# Tuning a minibinder against an IrrE N-terminal-like domain protein

The starting design is an 80-residue minibinder that rests mainly on its second and third helices against its target, an IrrE N-terminal-like domain-containing protein from Eubacteriales. All structures and binding outcomes here are computed, not measured.

Target sequence: MTTVNILGTEYKVIREPFADADTDGYCDYTSREIRIRDDNVNEVGDFDELMRKQLRHEIIHAFLAESGLQANFEHYKQFGHEETIIDWIAIQFPKMIKAFQSVNAI

Starting binder: SSEREEILEVLQENFKEVFGDEFSDPDDVRAFIAIAEFLVENFGMDEEEFFKFFKAVAEHAGLPPPNEEAIRNLLALLFS

This is the structural model for those sequences.
């Protein structure tokens, strides 16, 4: 079973077919699961790279959830344009690299 | 793909101009691009905000303040 550590919380990484052709992955922070599509229904040329990109995307969501900033995002519509998010991302950057490496997302 | 690898090499040289040798690993560049894509897609981050982001990364890594022209050159590549 593949897991990734997000700021001390372990998330399961689950690869499975998705019924919705428009969804490639999602992060459920309540169950601590990241789900990534494993069926190439849209016939993407480099499907493995697309799924690595999707996995990186969901890991970043998990970081937002585990740091508590997901709730603040809902309260502050301009959150991504503030100095606070810029500094937060810059601080988490090395930890995100390690998380990506631990599950071969890069 | 060799085309993707050529683009990565160009970006890596520009990252070295901004951050020096501390972020010279290809994995560092790939992770940075992934985070940048996320920030554009989810927060609509623009070029000026990325300029501040590059400076913040250097600051929090304990690096000297980067040359601002080097940041502008890297941003021109990323937003081209």
């Amino acid at each position: 079973m593949t897991t990734v550590n997000i700021l001390g919380t372990e998330y399961k990484v689950i690869r499975e077919p998705f019924a919705d052709a428009d969804t490639d992955g999602y992060c459920d922070y309540t169950s601590r699961e990241i789900r990534i599509r494993d069926d190439n229904v849209n016939e993407v040329g480099d499907f493995d790279e697309l799924m690595r990109k999707q996995l990186r995307h969901e890991i970043i969501h998990a970081f937002l959830a585990e740091s508590g900033l997901q709730a603040n995002f809902e309260h502050y519509k301009q959150f991504g344009h503030e100095e606070t998010i810029i500094d937060w991302i810059a601080i988490q950057f090395p930890k995100m690299i390690k998380a990506f490496q631990s599950v071969n997302a890069i | 793909s060799s085309e993707r690898e050529e683009i990565l090499e160009v970006l890596q040289e520009n990252f070295k101009e901004v951050f020096g040798d501390e972020f010279s690993d290809p994995d560092d560049v790939r992770a940075f691009i992934a985070i940048a894509e996320f920030l554009v897609e989810n927060f609509g981050m623009d070029e000026e905000e990325f300029f501040k982001f590059f400076k913040a990364v250097a600051e929090h890594a304990g690096l000297p303040p980067p040359n601002e022209e080097a940041i502008r050159n890297l941003l021109a590549l990323l937003f081209s």

On binder helix 2, Ala31, Phe32 and Ile35 gather around target Phe93, while Phe38 lies against target His57, Ile60, His61 and Leu64. On helix 3, Phe53 and Val57 cover target Ala90, and His60 hydrogen-bonds to target Asp87. Each candidate is compared with the parent sequence, meaning the best design so far.

## L39M

Is the L39M candidate predicted to bind more strongly? Yes, it appears to. Binder Leu39, on helix 2, touches target Ile89; methionine keeps that contact and also reaches target Ile85. Its longer, flexible side chain may follow this hydrophobic surface better. The change is kept.

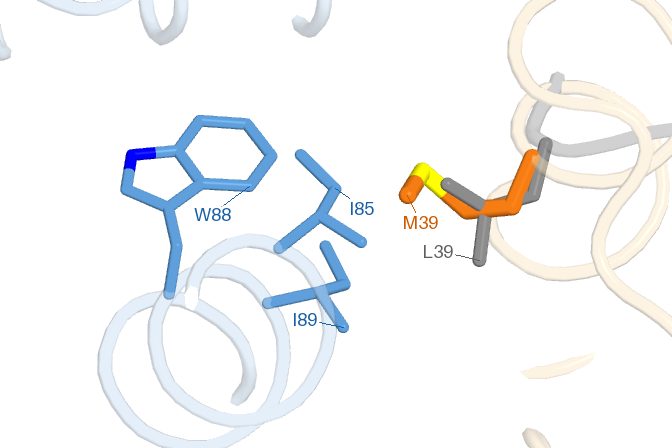
L39M, with the old side chain in gray, the new one in orange, and target Ile85, Trp88 and Ile89 in blue. Throughout, dashed lines are the polar contacts of just the one model drawn; only those that persist from model to model count as bonds in the text.

## F23W/F38L

Imagine the parent sequence with F23W/F38L. How would its affinity compare? It is predicted to be far lower. In the parent, loop residue Phe23 sits against target Phe93 and Pro94, and Phe38 covers the target patch around Ile60. The candidate cannot be placed reliably, so its contacts are unknown, and this pair alone cannot show which change is responsible. Both are dropped.

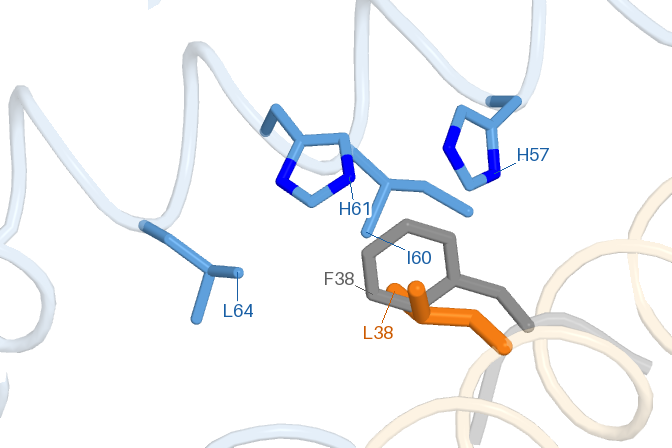
F38L beside target His57, Ile60, His61 and Leu64.

## I35V

True or false: I35V would boost affinity. True, predicted affinity goes up. Binder Ile35 touches target Ile89, Phe93, Met96 and Phe100, whereas the smaller valine retains only Phe93. Lost contacts do not explain a gain, though less bulk may let helix 2 settle more comfortably. Valine is carried forward.

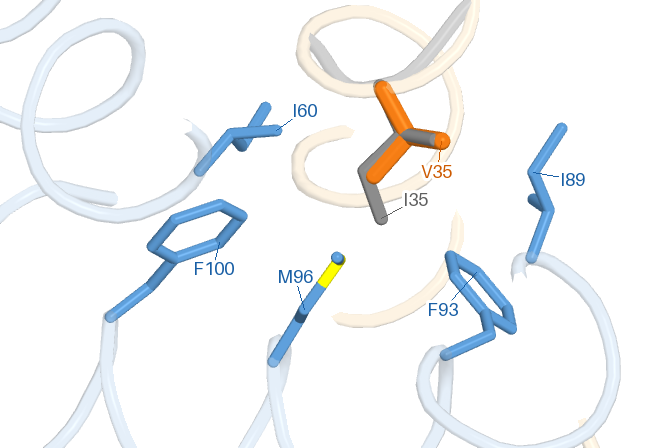
I35V among target Ile60, Ile89, Phe93, Met96 and Phe100.

## F38L

If the binder carried F38L as its only new change, would binding get stronger? No, it is predicted to weaken greatly. The binder's Phe38 ring spans target His57, Ile60, His61 and Leu64; with leucine, no dependable bound arrangement emerges. Hydrophobic character alone seems insufficient here, and Phe38 stays.

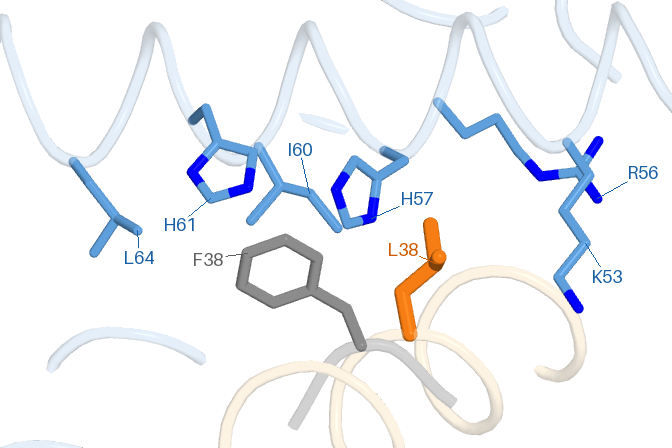
F38L with target Lys53, Arg56, His57, Ile60, His61 and Leu64.

## A34S

Is A34S predicted to tighten binding? Yes, this candidate appears to bind more strongly. Binder Ala34, on helix 2, touches target Arg56 and Phe100. Serine gives up Phe100 but stays against Arg56 and hydrogen-bonds to it, while binder Ala31 loses target Ile97. Offering arginine a polar partner with little added bulk plausibly outweighs those losses. Ser34 joins the parent sequence.

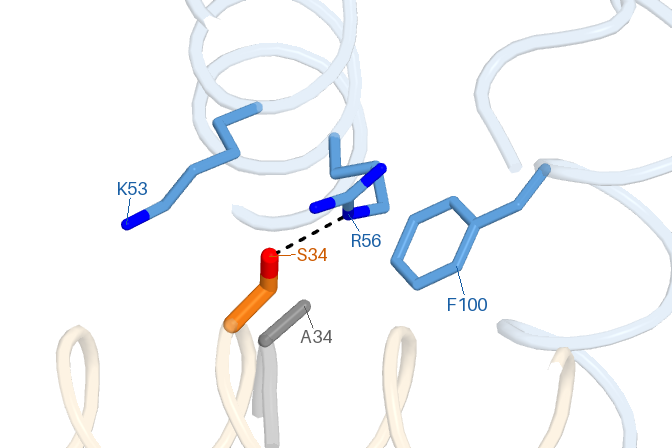
A34S near target Lys53, Arg56 and Phe100.

## R30T/F32Y

Picture a candidate differing only by R30T/F32Y, both on helix 2. How would its affinity compare? The computed affinity is lower. Binder Arg30 only grazes target Arg56 and Ile106, while threonine settles against Ile106. Tyrosine, like binder Phe32, meets target Phe93. The lost charge or the new hydroxyl beside a hydrophobic surface could be costly, but their effects cannot be separated. Neither change is kept.

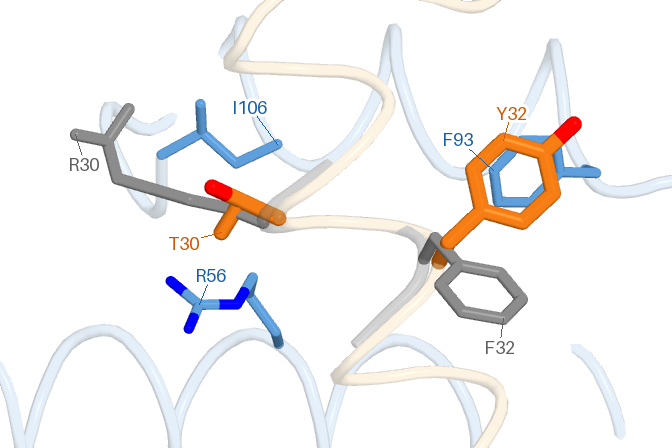
R30T/F32Y with target Arg56, Phe93 and Ile106.

## D27W

True or false: D27W would raise affinity. False; predicted affinity falls sharply. Binder Asp27, early in helix 2, touches target Ile106, as does tryptophan. Elsewhere, binder Arg30 gains a salt bridge to target Glu49, and binder Phe23 loses target Pro94. A bulky ring replacing a small acid may disturb how the binder sits. The change is discarded.

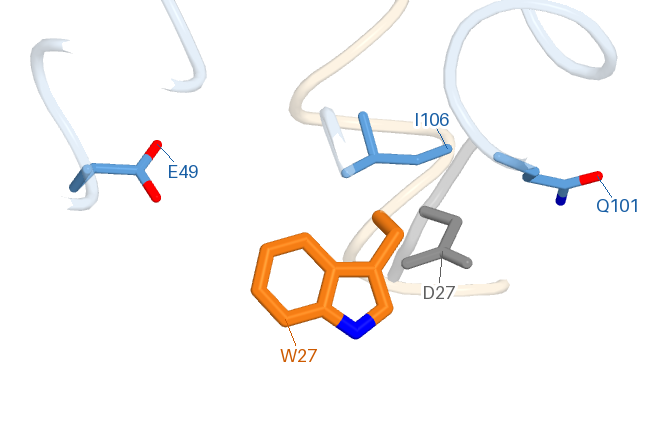
D27W near target Glu49, Gln101 and Ile106.

## D27N

With D27N, would binding get stronger? No, it is expected to weaken. Asparagine touches target Ile106 just as binder Asp27 does, so the contacts offer no explanation. Because the side chains are similar in size, the negative charge may be what matters. Asp27 remains.

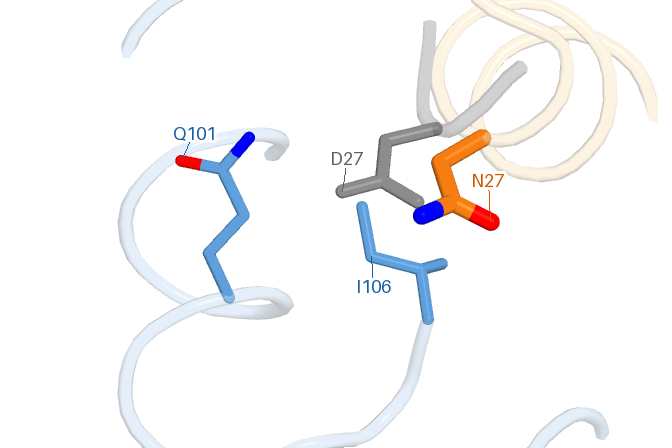
D27N beside target Gln101 and Ile106.

## D27L

Is the D27L candidate predicted to bind more strongly? No, it appears to bind far more weakly. Leucine preserves the contact with target Ile106, but binder Phe23 loses target Pro94 and Ile97, and binder His60 loses its hydrogen bond to target Asp87. Position 27 seems to tolerate hydrophobic replacements even less than a neutral polar one. The parent sequence stands.

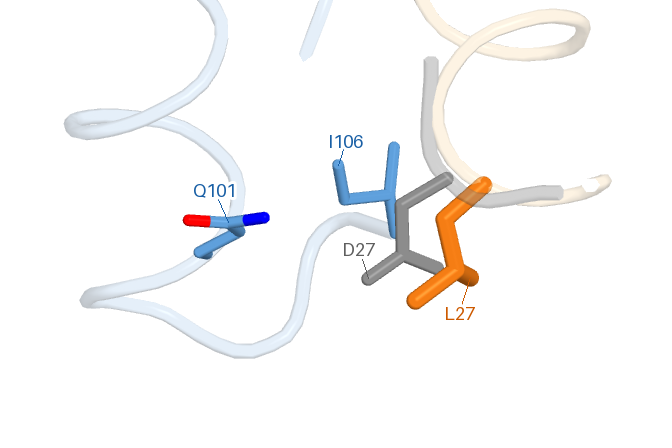
D27L beside target Gln101 and Ile106.

## F32L

Suppose the only change is F32L. How would affinity compare? It is modelled as lower than the parent's. Both side chains touch target Phe93, and binder Ala31 now does too. Leucine may be a poor substitute for ring-against-ring packing, so Phe32 is retained.

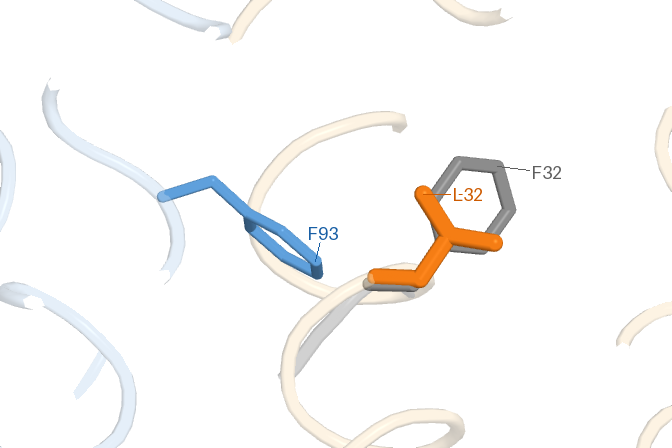
F32L against target Phe93.

## M45H/E59R

True or false: M45H/E59R would boost affinity. True, computed affinity rises. In a binder loop, Met45 only brushes target Ile86, whereas histidine rests against it. On helix 3, Glu59 has no steady partner, but arginine forms a salt bridge with target Asp87. Matching that acid with a positive charge is an appealing explanation, although neither change is tested alone. Both are carried forward.

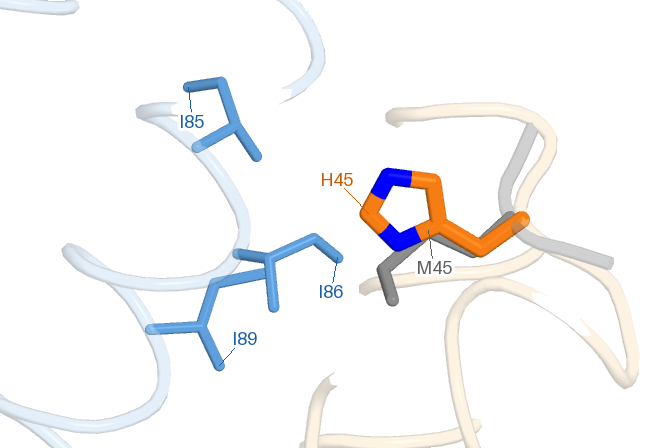
M45H near target Ile85, Ile86 and Ile89.

## N42D

If the binder carried N42D, would binding strengthen? No, it is predicted to stay about the same. Asparagine and aspartate alike, late in helix 2, only skim target His61 and Phe79, which may be why the charge matters little. Binder Lys52 gains a salt bridge to target Glu83 without evident benefit. Asn42 stays.

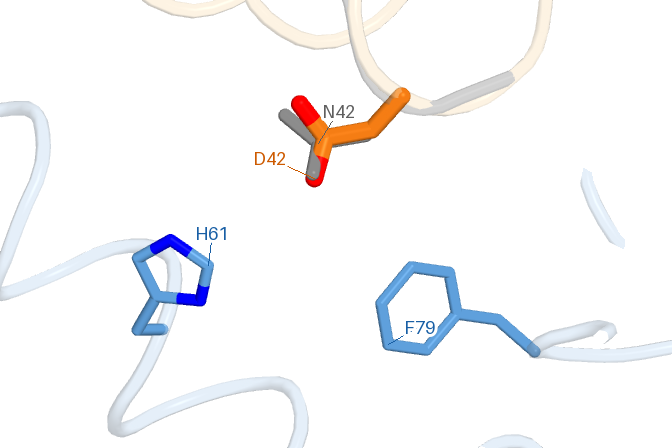
N42D near target His61 and Phe79.

## V35L

Is V35L predicted to strengthen binding? No, this candidate appears to bind much more weakly. Binder Val35 touches target Phe93, and leucine adds target Ile89 and Met96. However, binder Phe23 loses target Ile97, and binder His45 loses target Ile86. Since valine also outperforms isoleucine, extra bulk here probably crowds the interface. The parent keeps valine.

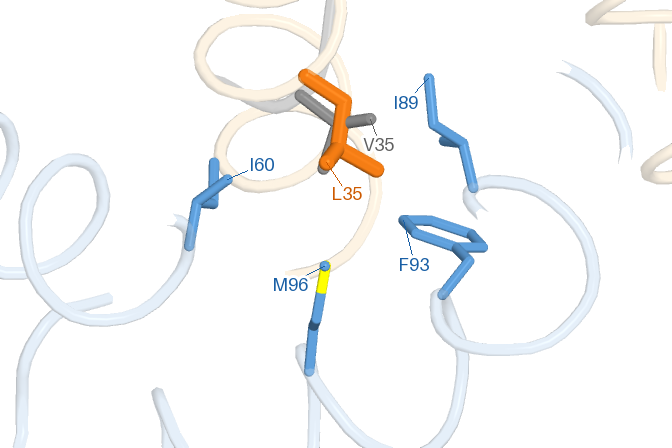
V35L among target Ile60, Ile89, Phe93 and Met96.

## F38L in the current parent

Imagine F38L now that the parent sequence includes A34S/M45H/E59R. How would affinity compare? The prediction is again far lower. Binder Phe38 touches target Ile60, His61 and Leu64, while leucine reaches only Ile60. This supports the idea that the patch needs a broad ring, and the change is rejected.

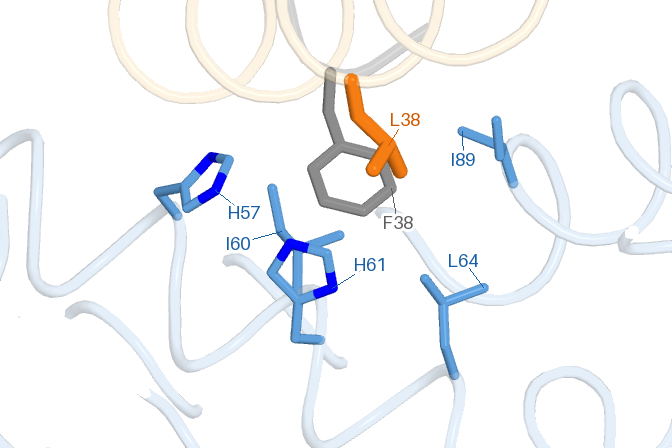
F38L with target His57, Ile60, His61, Leu64 and Ile89.

## F43M

True or false: F43M would increase affinity. True, modelled affinity improves. In the parent, Phe43 at the end of helix 2 touches target Phe79, Ile85 and Ile89. Methionine holds these and adds target Leu64, although binder His45 loses target Ile86. A flexible chain may fit among these hydrophobic residues better than a rigid ring. Met43 is adopted.

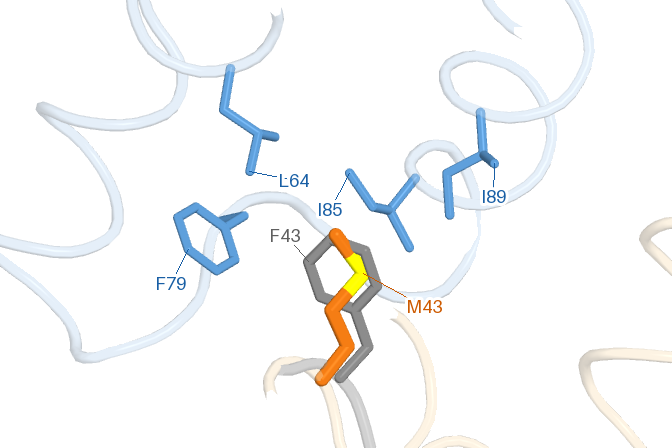
F43M among target Leu64, Phe79, Ile85 and Ile89.

## F38M

Would binding get stronger with F38M? No, it is predicted to weaken severely. Compared with binder Phe38, methionine keeps target Ile60 and gains Ile89, but abandons His57, His61 and Leu64. Binder Met43 also loses target Leu64 and Ile89. Flexibility apparently cannot replace a flat aromatic face here, so Phe38 stays.

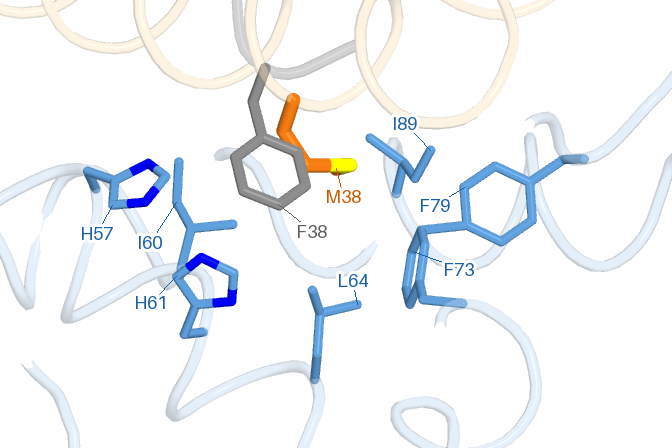
F38M with target His57, Ile60, His61, Leu64 and Ile89.

## What this target wants from a binder

The best design carries A34S/I35V/L39M/F43M/M45H/E59R. It is predicted to bind far better than the starting design, with a confidently modelled interface.

Final binder: SSEREEILEVLQENFKEVFGDEFSDPDDVRAFISVAEFMVENMGHDEEEFFKFFKAVARHAGLPPPNEEAIRNLLALLFS

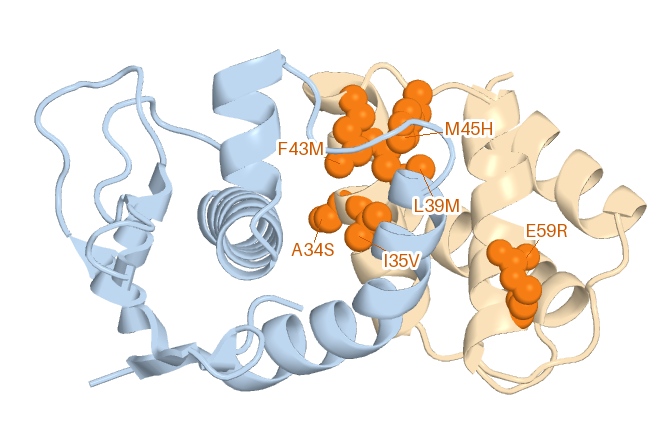
The final complex, with the target in pale blue, the binder in pale orange and the changed side chains as orange spheres.

The predictions favor a hydrophobic face on binder helix 2, with each side chain sized to its site. Phe38 is the clearest requirement, covering target His57, Ile60, His61 and Leu64. Around target Phe93, they favor phenylalanine at binder position 32 and a small valine at 35, alongside binder Phe23, Phe53 and Val57. Flexible methionines suit positions 39 and 43, near target Ile89.

Polar partners complete the favored interface. Binder Ser34 hydrogen-bonds to target Arg56, and binder Asp27 to target Gln101. Binder Arg59 and His60 engage target Asp87, though Arg59's apparent benefit cannot be separated from that of His45.

The predictions argue against leucine or methionine at binder position 38, leucine at 32, extra bulk at 35, and losing the acid at 27, especially to a hydrophobic residue.